Designing a minibinder for a Flavobacterium thioredoxin family protein

The site on this target, a thioredoxin family protein from Flavobacterium, posed a problem of mixed chemistry. Its hydrophobic side chains lay among polar groups, charges and exposed backbone, so a binder had to cover the greasy parts without cutting polar atoms off from water and leaving them unpaired. All structures and effects on binding described here were computed, and none was tested by experiment.

Target sequence: MRRSVTAALIAALALTACTSQQIMPLRGGTPIAMDKRAVIQEPQKPAETFLLGLKTKSDLEAAPYDSWFKPGEEAYKSNPSVITLLRNAPQDYQISIFMGTWCDDSKAQVPNFYKILGEIDFDLSKVKLITMDREKKTPENFEEGLNITNVPTFIFYKNGKELHRIVESPVETLEADMLKIISEEPYKHTYQN

Starting binder sequence: QFSHLSKKEKEELFEIVVELMKMLKKMLKEVKKKGKSKETEKIEKIIYAGFRALIKIGEELMQ

Predicted complex (target, then binder):
């Protein structure tokens, strides 16, 4: 039986569509003798329709983000065997979550991740939730030096040092990838090679 | 390493290791509070060994 997996989904690369609002930089050729300095920008970005900066789980549980956060968290079915291992693991690590509340991949993964954290009884005071704009920036520059190329990104730290990160989507499952990371087994995220 | 144990024996061992690790985590809190760095390192090593044992037993229990 032949595999049809040769279909390169590269053309469907727009699946990384956690971006792209079109901005029209120019309006028509008005003569320069007019005082229209060709202030040609027309802002398209609704700057206030997403969370930005350091937030908490409670911010995702409030309207309007609760409309996808709560159902997503409730619906996720984690692997019970992996959860048991994670719950009994040393929990001497900290986690930074970089996401965009505008990003479909973030809306799909972040609720699942919080479900897992709840199931393993993880201390949420050791979690930083960092919400970014569509250019993956924060006003406080939380992303500086961290090379956040995709959202969501889940970075795991031990003693202030990064162990590994899950970038955008897990290789296997969120909980399985977590187990490898905190066990310090070899791990490469989806965009590593 | 655990392959000679029955499924029930592996389940019992798993629970024993879990309970031992709970006790070790409580001890770790206490020795850290007292600043006993040698005991802290010893207990941490034992906790990580227990965790690796749980992983191995769990893998063998999964069919």

The binder began with two helices against the site. From the first, Phe14 rested on the target's Thr84 and Leu85, Val18 touched Asn88, and Lys25 hydrogen-bonded to the backbone of Asn88 and Ala89. From the second, Tyr48 lay near the target's Pro90, Phe51 covered a patch including Ala89 and Leu179, and Leu54 met Asn88. Each design was made from, and compared with, the best design so far.

1. I47L, in the binder's second helix, was predicted to boost binding. Leucine only grazed the target's Pro90, as isoleucine had. Elsewhere, binder Phe51 gained contact with the target's Ile182, while binder Leu54 left Asn88. Leucine generally suits a helix better than isoleucine does, so the benefit may have come from the helix or from neighboring packing. The mutation was carried forward.

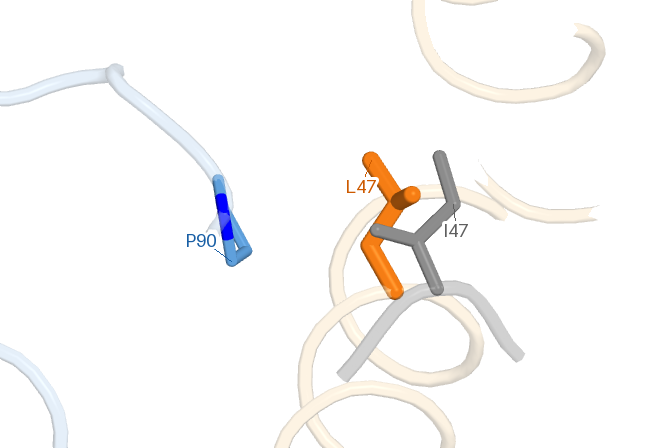
I47L beside the target's Pro90, with the old side chain in gray, the new one in orange and the target in blue. Dashes in these pictures mark polar contacts in a single prediction; the discussion ignores those that don't recur across predictions.

2. Y48F was predicted to boost binding greatly. Tyrosine had leaned on the target's Pro90 and Lys158 and hydrogen-bonded to Asp92 and Lys158. Without the hydroxyl, the ring settled against Ser183 and Glu184 instead. Binder Ile55 also reached the target's Leu179, and binder Glu44 no longer sat near the like-charged Asp92. The hydrogen bonds may have held the ring in a less favorable place. This became the best design so far.

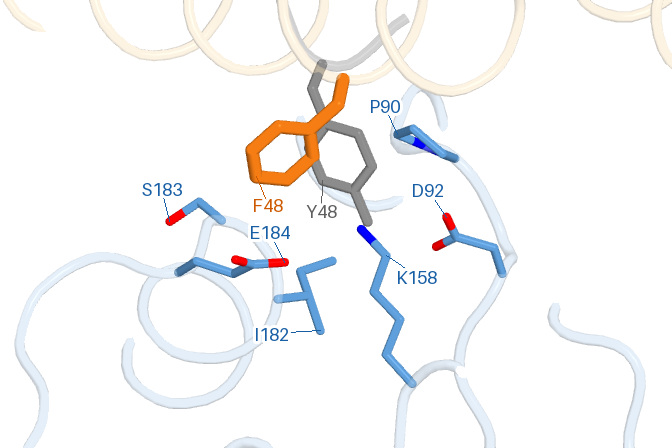
Y48F with the target's Pro90, Asp92, Lys158, Ser183 and Glu184.

3. F51Y was predicted to diminish binding sharply. Phenylalanine had nestled among the target's Ala89, Pro90, Leu179, Ile182 and Ser183, but the tyrosine variant could not be placed reliably on the target. One plausible reason was that a hydroxyl at the ring's tip would enter this largely nonpolar patch without a partner. Phe51 stayed.

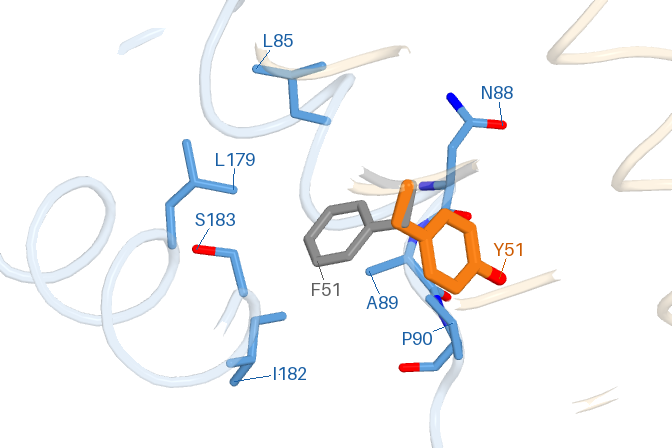
F51Y laid onto the earlier design's pose, among the target's Ala89, Pro90, Leu179, Ile182 and Ser183.

4. With F51W, predicted binding was essentially unchanged. Tryptophan kept the contacts of phenylalanine, extended to the target's Asn88 and hydrogen-bonded to the backbone of Leu85, so its polar group did find a partner. Binder Leu54 regained Asn88, but Phe14 lost the target's Thr84 and Val18 lost Asn88. These gains and losses may have canceled, and the mutation was not adopted here.

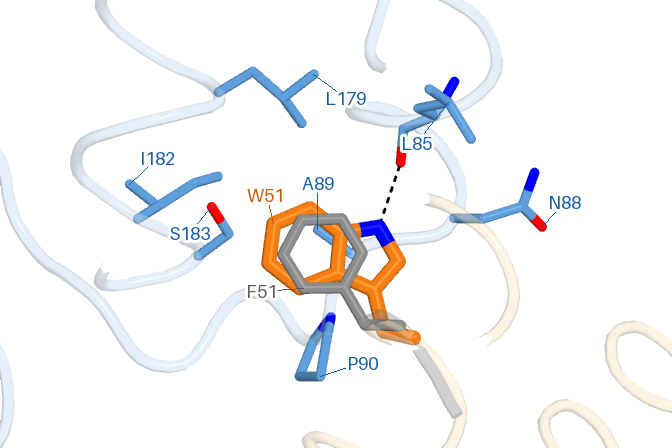
F51W with the target's Leu85, Asn88, Ala89, Pro90 and Leu179.

5. Together, M21L, F51W and I55V were predicted to boost binding. In the first helix, Met21 had brushed the target's Asn88 and Pro90, whereas leucine brushed only Asn88. Trp51 again bonded to the Leu85 backbone, and Val55 kept isoleucine's contact with Leu179. Binder Leu47 now pressed on Pro90, and Leu54 on Leu85 and Asn88. The smaller neighbors may have helped the large ring settle, but no one mutation could be credited. All three were carried forward.

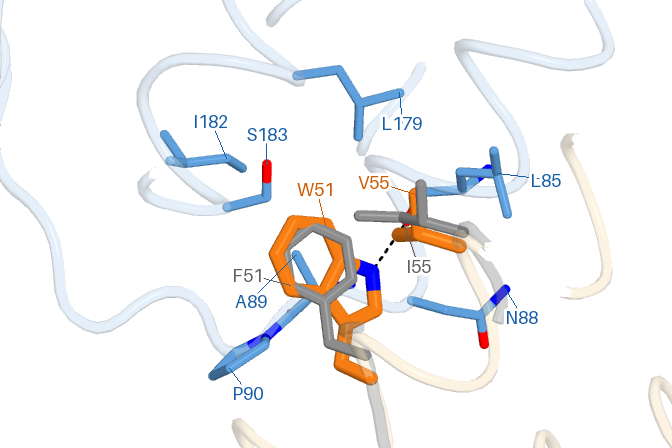
F51W and I55V with the target's Leu85, Asn88, Pro90, Leu179 and Ile182.

6. K25F, in the first helix, was predicted to diminish binding severely. Lysine had donated hydrogen bonds to the target's backbone at Asn88 and Ala89, whereas phenylalanine could only lie against Ala89 and Pro90. The interface also shifted: binder Leu47 lost Pro90, and Trp51 moved its backbone bond from Leu85 to Asn88. This suggested that the lysine helped hold the binder in register, and it was retained.

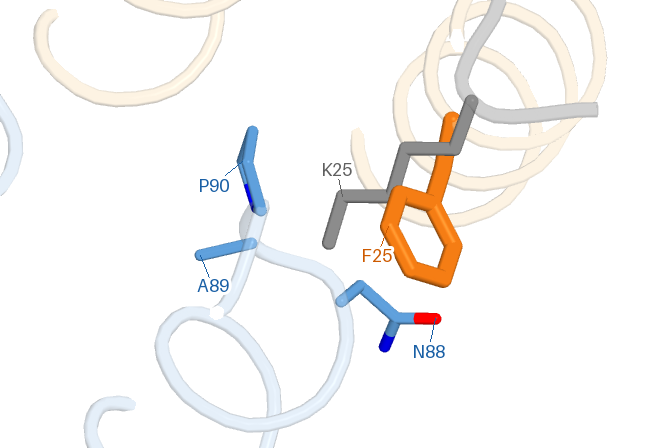
K25F near the target's Asn88, Ala89 and Pro90, with the old binder laid onto the new pose.

7. R52K, in the second helix, made no appreciable difference to predicted binding. Arginine had formed a salt bridge with the target's Glu185. Lysine preserved it and added a hydrogen bond to the backbone of Ser183. That bond brought no evident benefit, perhaps because water competed for the same groups. The best design so far kept Arg52.

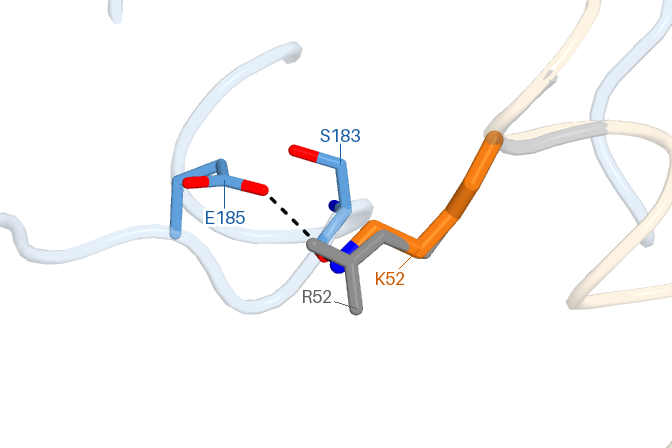
R52K with the target's Ser183 and Glu185.

8. F48W was predicted to diminish binding. The larger ring left the target's Ser183 and Glu184, spread over Pro90, Asp92, Tyr93, Lys158 and Ile182, and hydrogen-bonded to Asp92. Binder Arg52 lost its salt bridge, and Glu44 again approached the negative Asp92. The arrangement recalled that of Tyr48, suggesting that broader contact on this side did not repay its costs. Phe48 stayed.

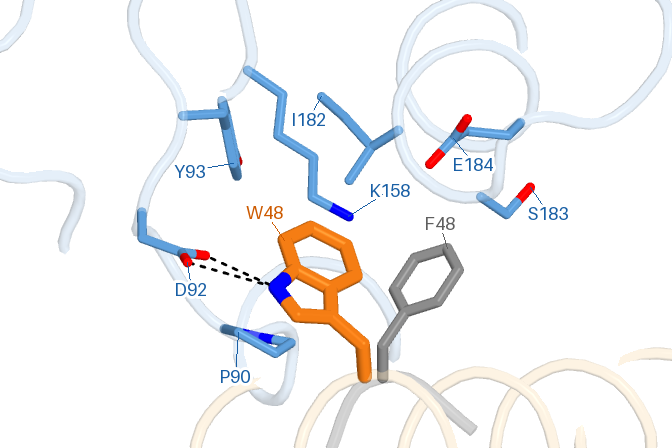
F48W with the target's Pro90, Asp92, Tyr93, Lys158, Ser183 and Glu184.

9. Combining F48W, R52A and L54V was predicted to diminish binding greatly. Before the change, Phe48 had rested on the target's Ser183 and Glu184, Arg52 had paired with Glu185, and Leu54 had covered Leu85 and Asn88. Afterward, no dependable binding arrangement emerged. Trp48 had been unfavorable alone, and shortening the other two side chains may have removed further support, but their shares could not be separated. The set was dropped.

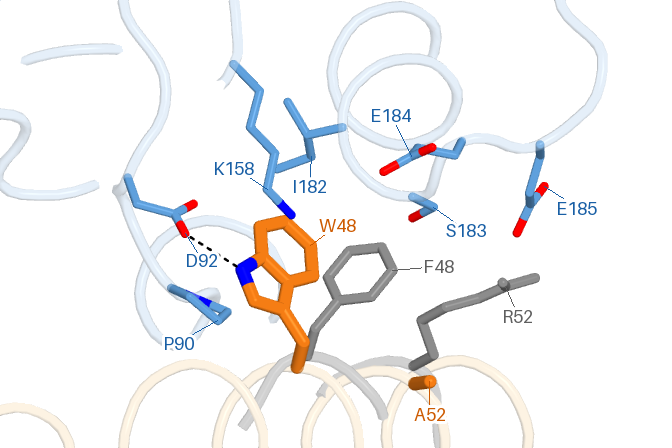
F48W and R52A with the target's Asp92, Lys158, Ser183, Glu184 and Glu185.

10. The combination of F48W, L54R and M62A was also predicted to diminish binding steeply, and its position on the target was too uncertain to read contacts from. Besides changing the ring at 48, it put a charge where binder Leu54 had met the target's Leu85 and Asn88, and removed the methionine that had touched Ser81. Either could have added to the cost of Trp48. None of these mutations was kept.

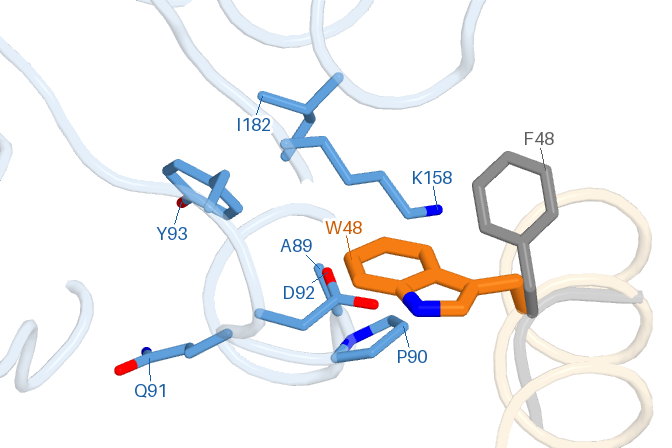
F48W in the variant laid onto the earlier design's pose, near the target's Pro90, Asp92, Tyr93 and Lys158.

11. A large drop in binding was predicted for V55A. Valine had packed against the target's Leu179, while alanine lost that contact and only skimmed Leu85. A new contact between binder Met62 and the target's Val82 did not make up for it. Since both isoleucine and valine had reached Leu179, a lone methyl group was probably too short to cover it. Val55 remained.

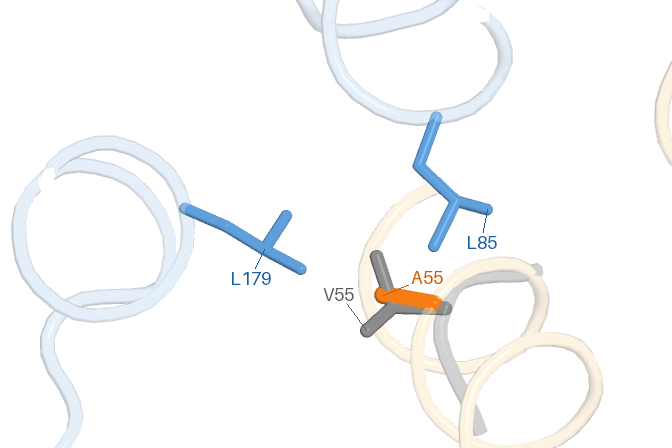
V55A with the target's Leu85 and Leu179.

12. K7R, K36D and W51F together left predicted binding about level. Binder positions 7, in the first helix, and 36, in the loop, had no lasting contact with the target before or after. Phe51 covered the same patch as tryptophan but lacked the bond to the Leu85 backbone, while binder Lys25 gained one to the backbone of the target's Arg87. As in design 4, the two rings seemed nearly interchangeable. The best design so far was unchanged.

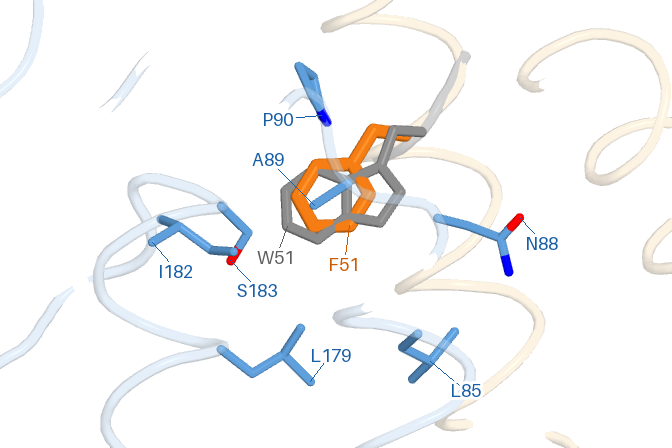
W51F with the target's Leu85, Asn88, Ala89, Pro90 and Leu179.

13. I46A had little effect on predicted binding. Although it sat in the second helix next to Leu47, neither isoleucine nor alanine made persistent contact with the target. This probably explained why trimming a side chain was tolerated here but costly at 55. The mutation was not carried forward.

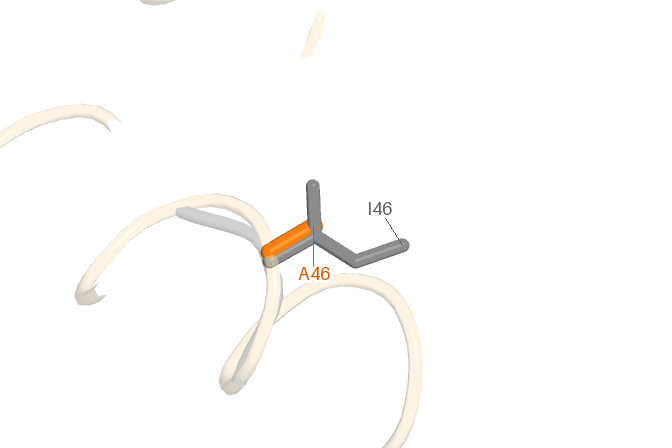
I46A, with no target residue close enough to be drawn.

14. L21T was predicted to diminish binding substantially. Leucine had only lightly touched the target's Asn88, and threonine made no sustained contact, while binder Leu54 lost the target's Leu85. The small direct change hardly explained so large an effect. Methionine and leucine may both have supported the packing between the binder's helices, a role for which a short, polar, beta-branched residue would be poorly suited. Leu21 was kept.

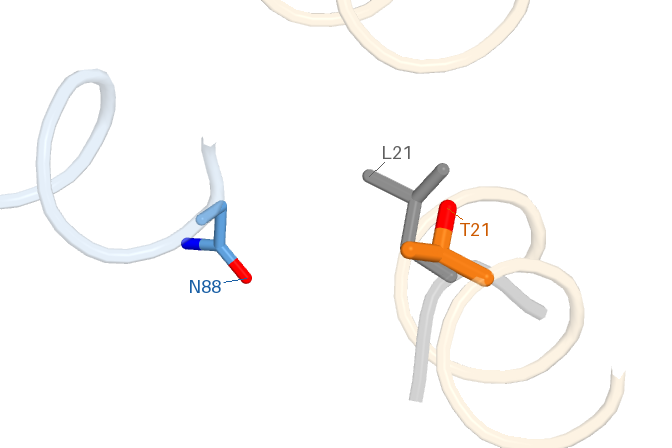
L21T beside the target's Asn88.

15. For R52I, predicted binding held roughly steady. Isoleucine gave up the salt bridge to the target's Glu185 and rested on Ser183, while binder Glu59 came near the like-charged Glu185. The salt bridge therefore appeared dispensable, either because it contributed little or because the new packing replaced it. Arg52 stayed.

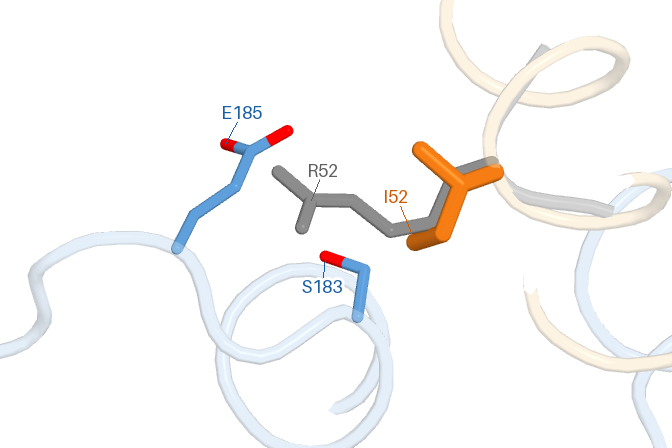
R52I with the target's Ser183 and Glu185.

16. V18R, in the first helix, was predicted neither to boost nor to diminish binding noticeably. Arginine lay against the target's Asn88 just as valine had. Its nonpolar stem could presumably supply that contact while its charged tip remained in water. The best design so far retained Val18.

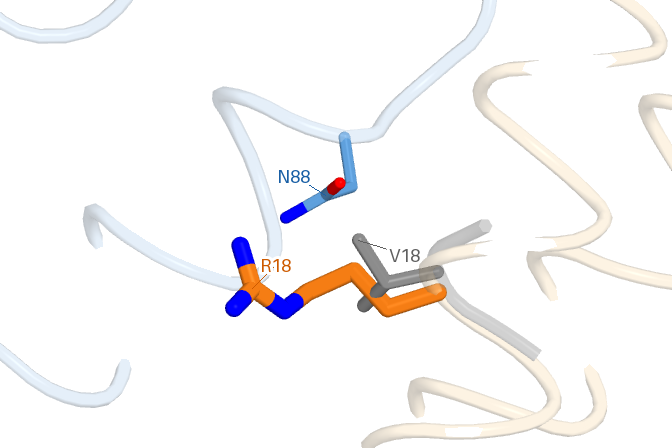
V18R beside the target's Asn88.

17. F48Q was predicted to diminish binding greatly. Glutamine abandoned the target's Ser183 and Glu184 and made only glancing contact with Pro90, Asp92 and Lys158. Binder Val55 lost Leu179, and Arg52 lost its salt bridge. Like tyrosine and tryptophan, this side chain carried a polar group and lay toward Asp92, but it also lacked a ring to pack with, which may have compounded the loss. Phe48 was retained.

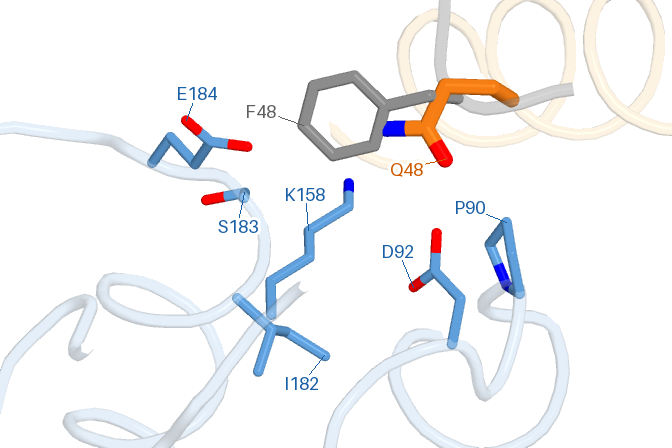
F48Q with the target's Pro90, Asp92, Lys158, Ser183 and Glu184.

18. R52L left predicted binding much as it was. Like isoleucine, leucine traded the salt bridge with the target's Glu185 for packing on Ser183, and binder Glu59 again neared Glu185. This supported the inference that position 52 accepted either a positive charge or a sizable aliphatic group. The mutation was not adopted.

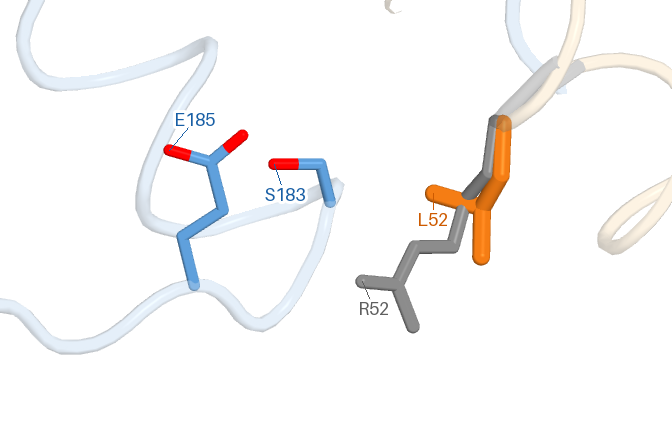
R52L with the target's Ser183 and Glu185.

The best design overall was design 5, carrying M21L, I47L, Y48F, F51W and I55V. It was predicted to bind far better than the starting binder, and its interface was modeled with confidence.

Final binder sequence: QFSHLSKKEKEELFEIVVELLKMLKKMLKEVKKKGKSKETEKIEKILFAGWRALVKIGEELMQ

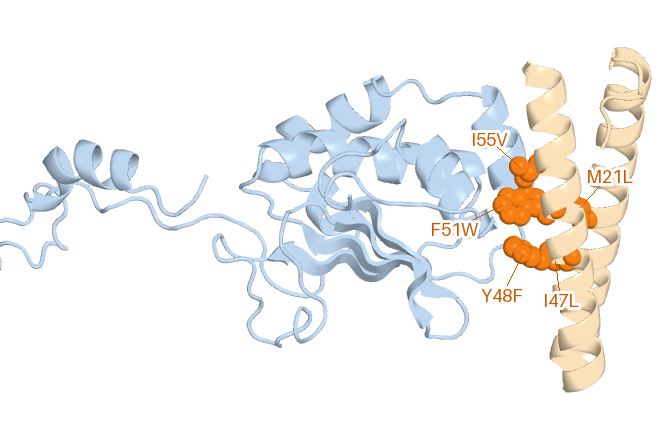
The final complex, with the target in pale blue, the binder in pale orange and the side chains that differ from the start as orange spheres.

For this target, the predictions favored an interface centered on the binder's second helix. They called for phenylalanine or tryptophan at 51, over the target's Ala89, Pro90, Leu179 and Ile182; phenylalanine at 48, against Ser183 and Glu184; and a branched hydrophobic residue at 55, long enough to reach Leu179. Leucine was preferred to isoleucine at 47. In the first helix, they favored Lys25, bonded to the target's backbone, and a long nonpolar side chain at 21. Phe14, Leu54 and Met62 added packing, though none was mutated alone. Binder positions 18, 46 and 52 tolerated the replacements tried singly.

The predictions argued against tyrosine at 51, tyrosine, tryptophan or glutamine at 48, phenylalanine at 25, alanine at 55 and threonine at 21. Above all, they favored well-fitted nonpolar side chains anchored by the backbone bonds of Lys25 over hydrogen bonds to the target's Asp92 and Lys158.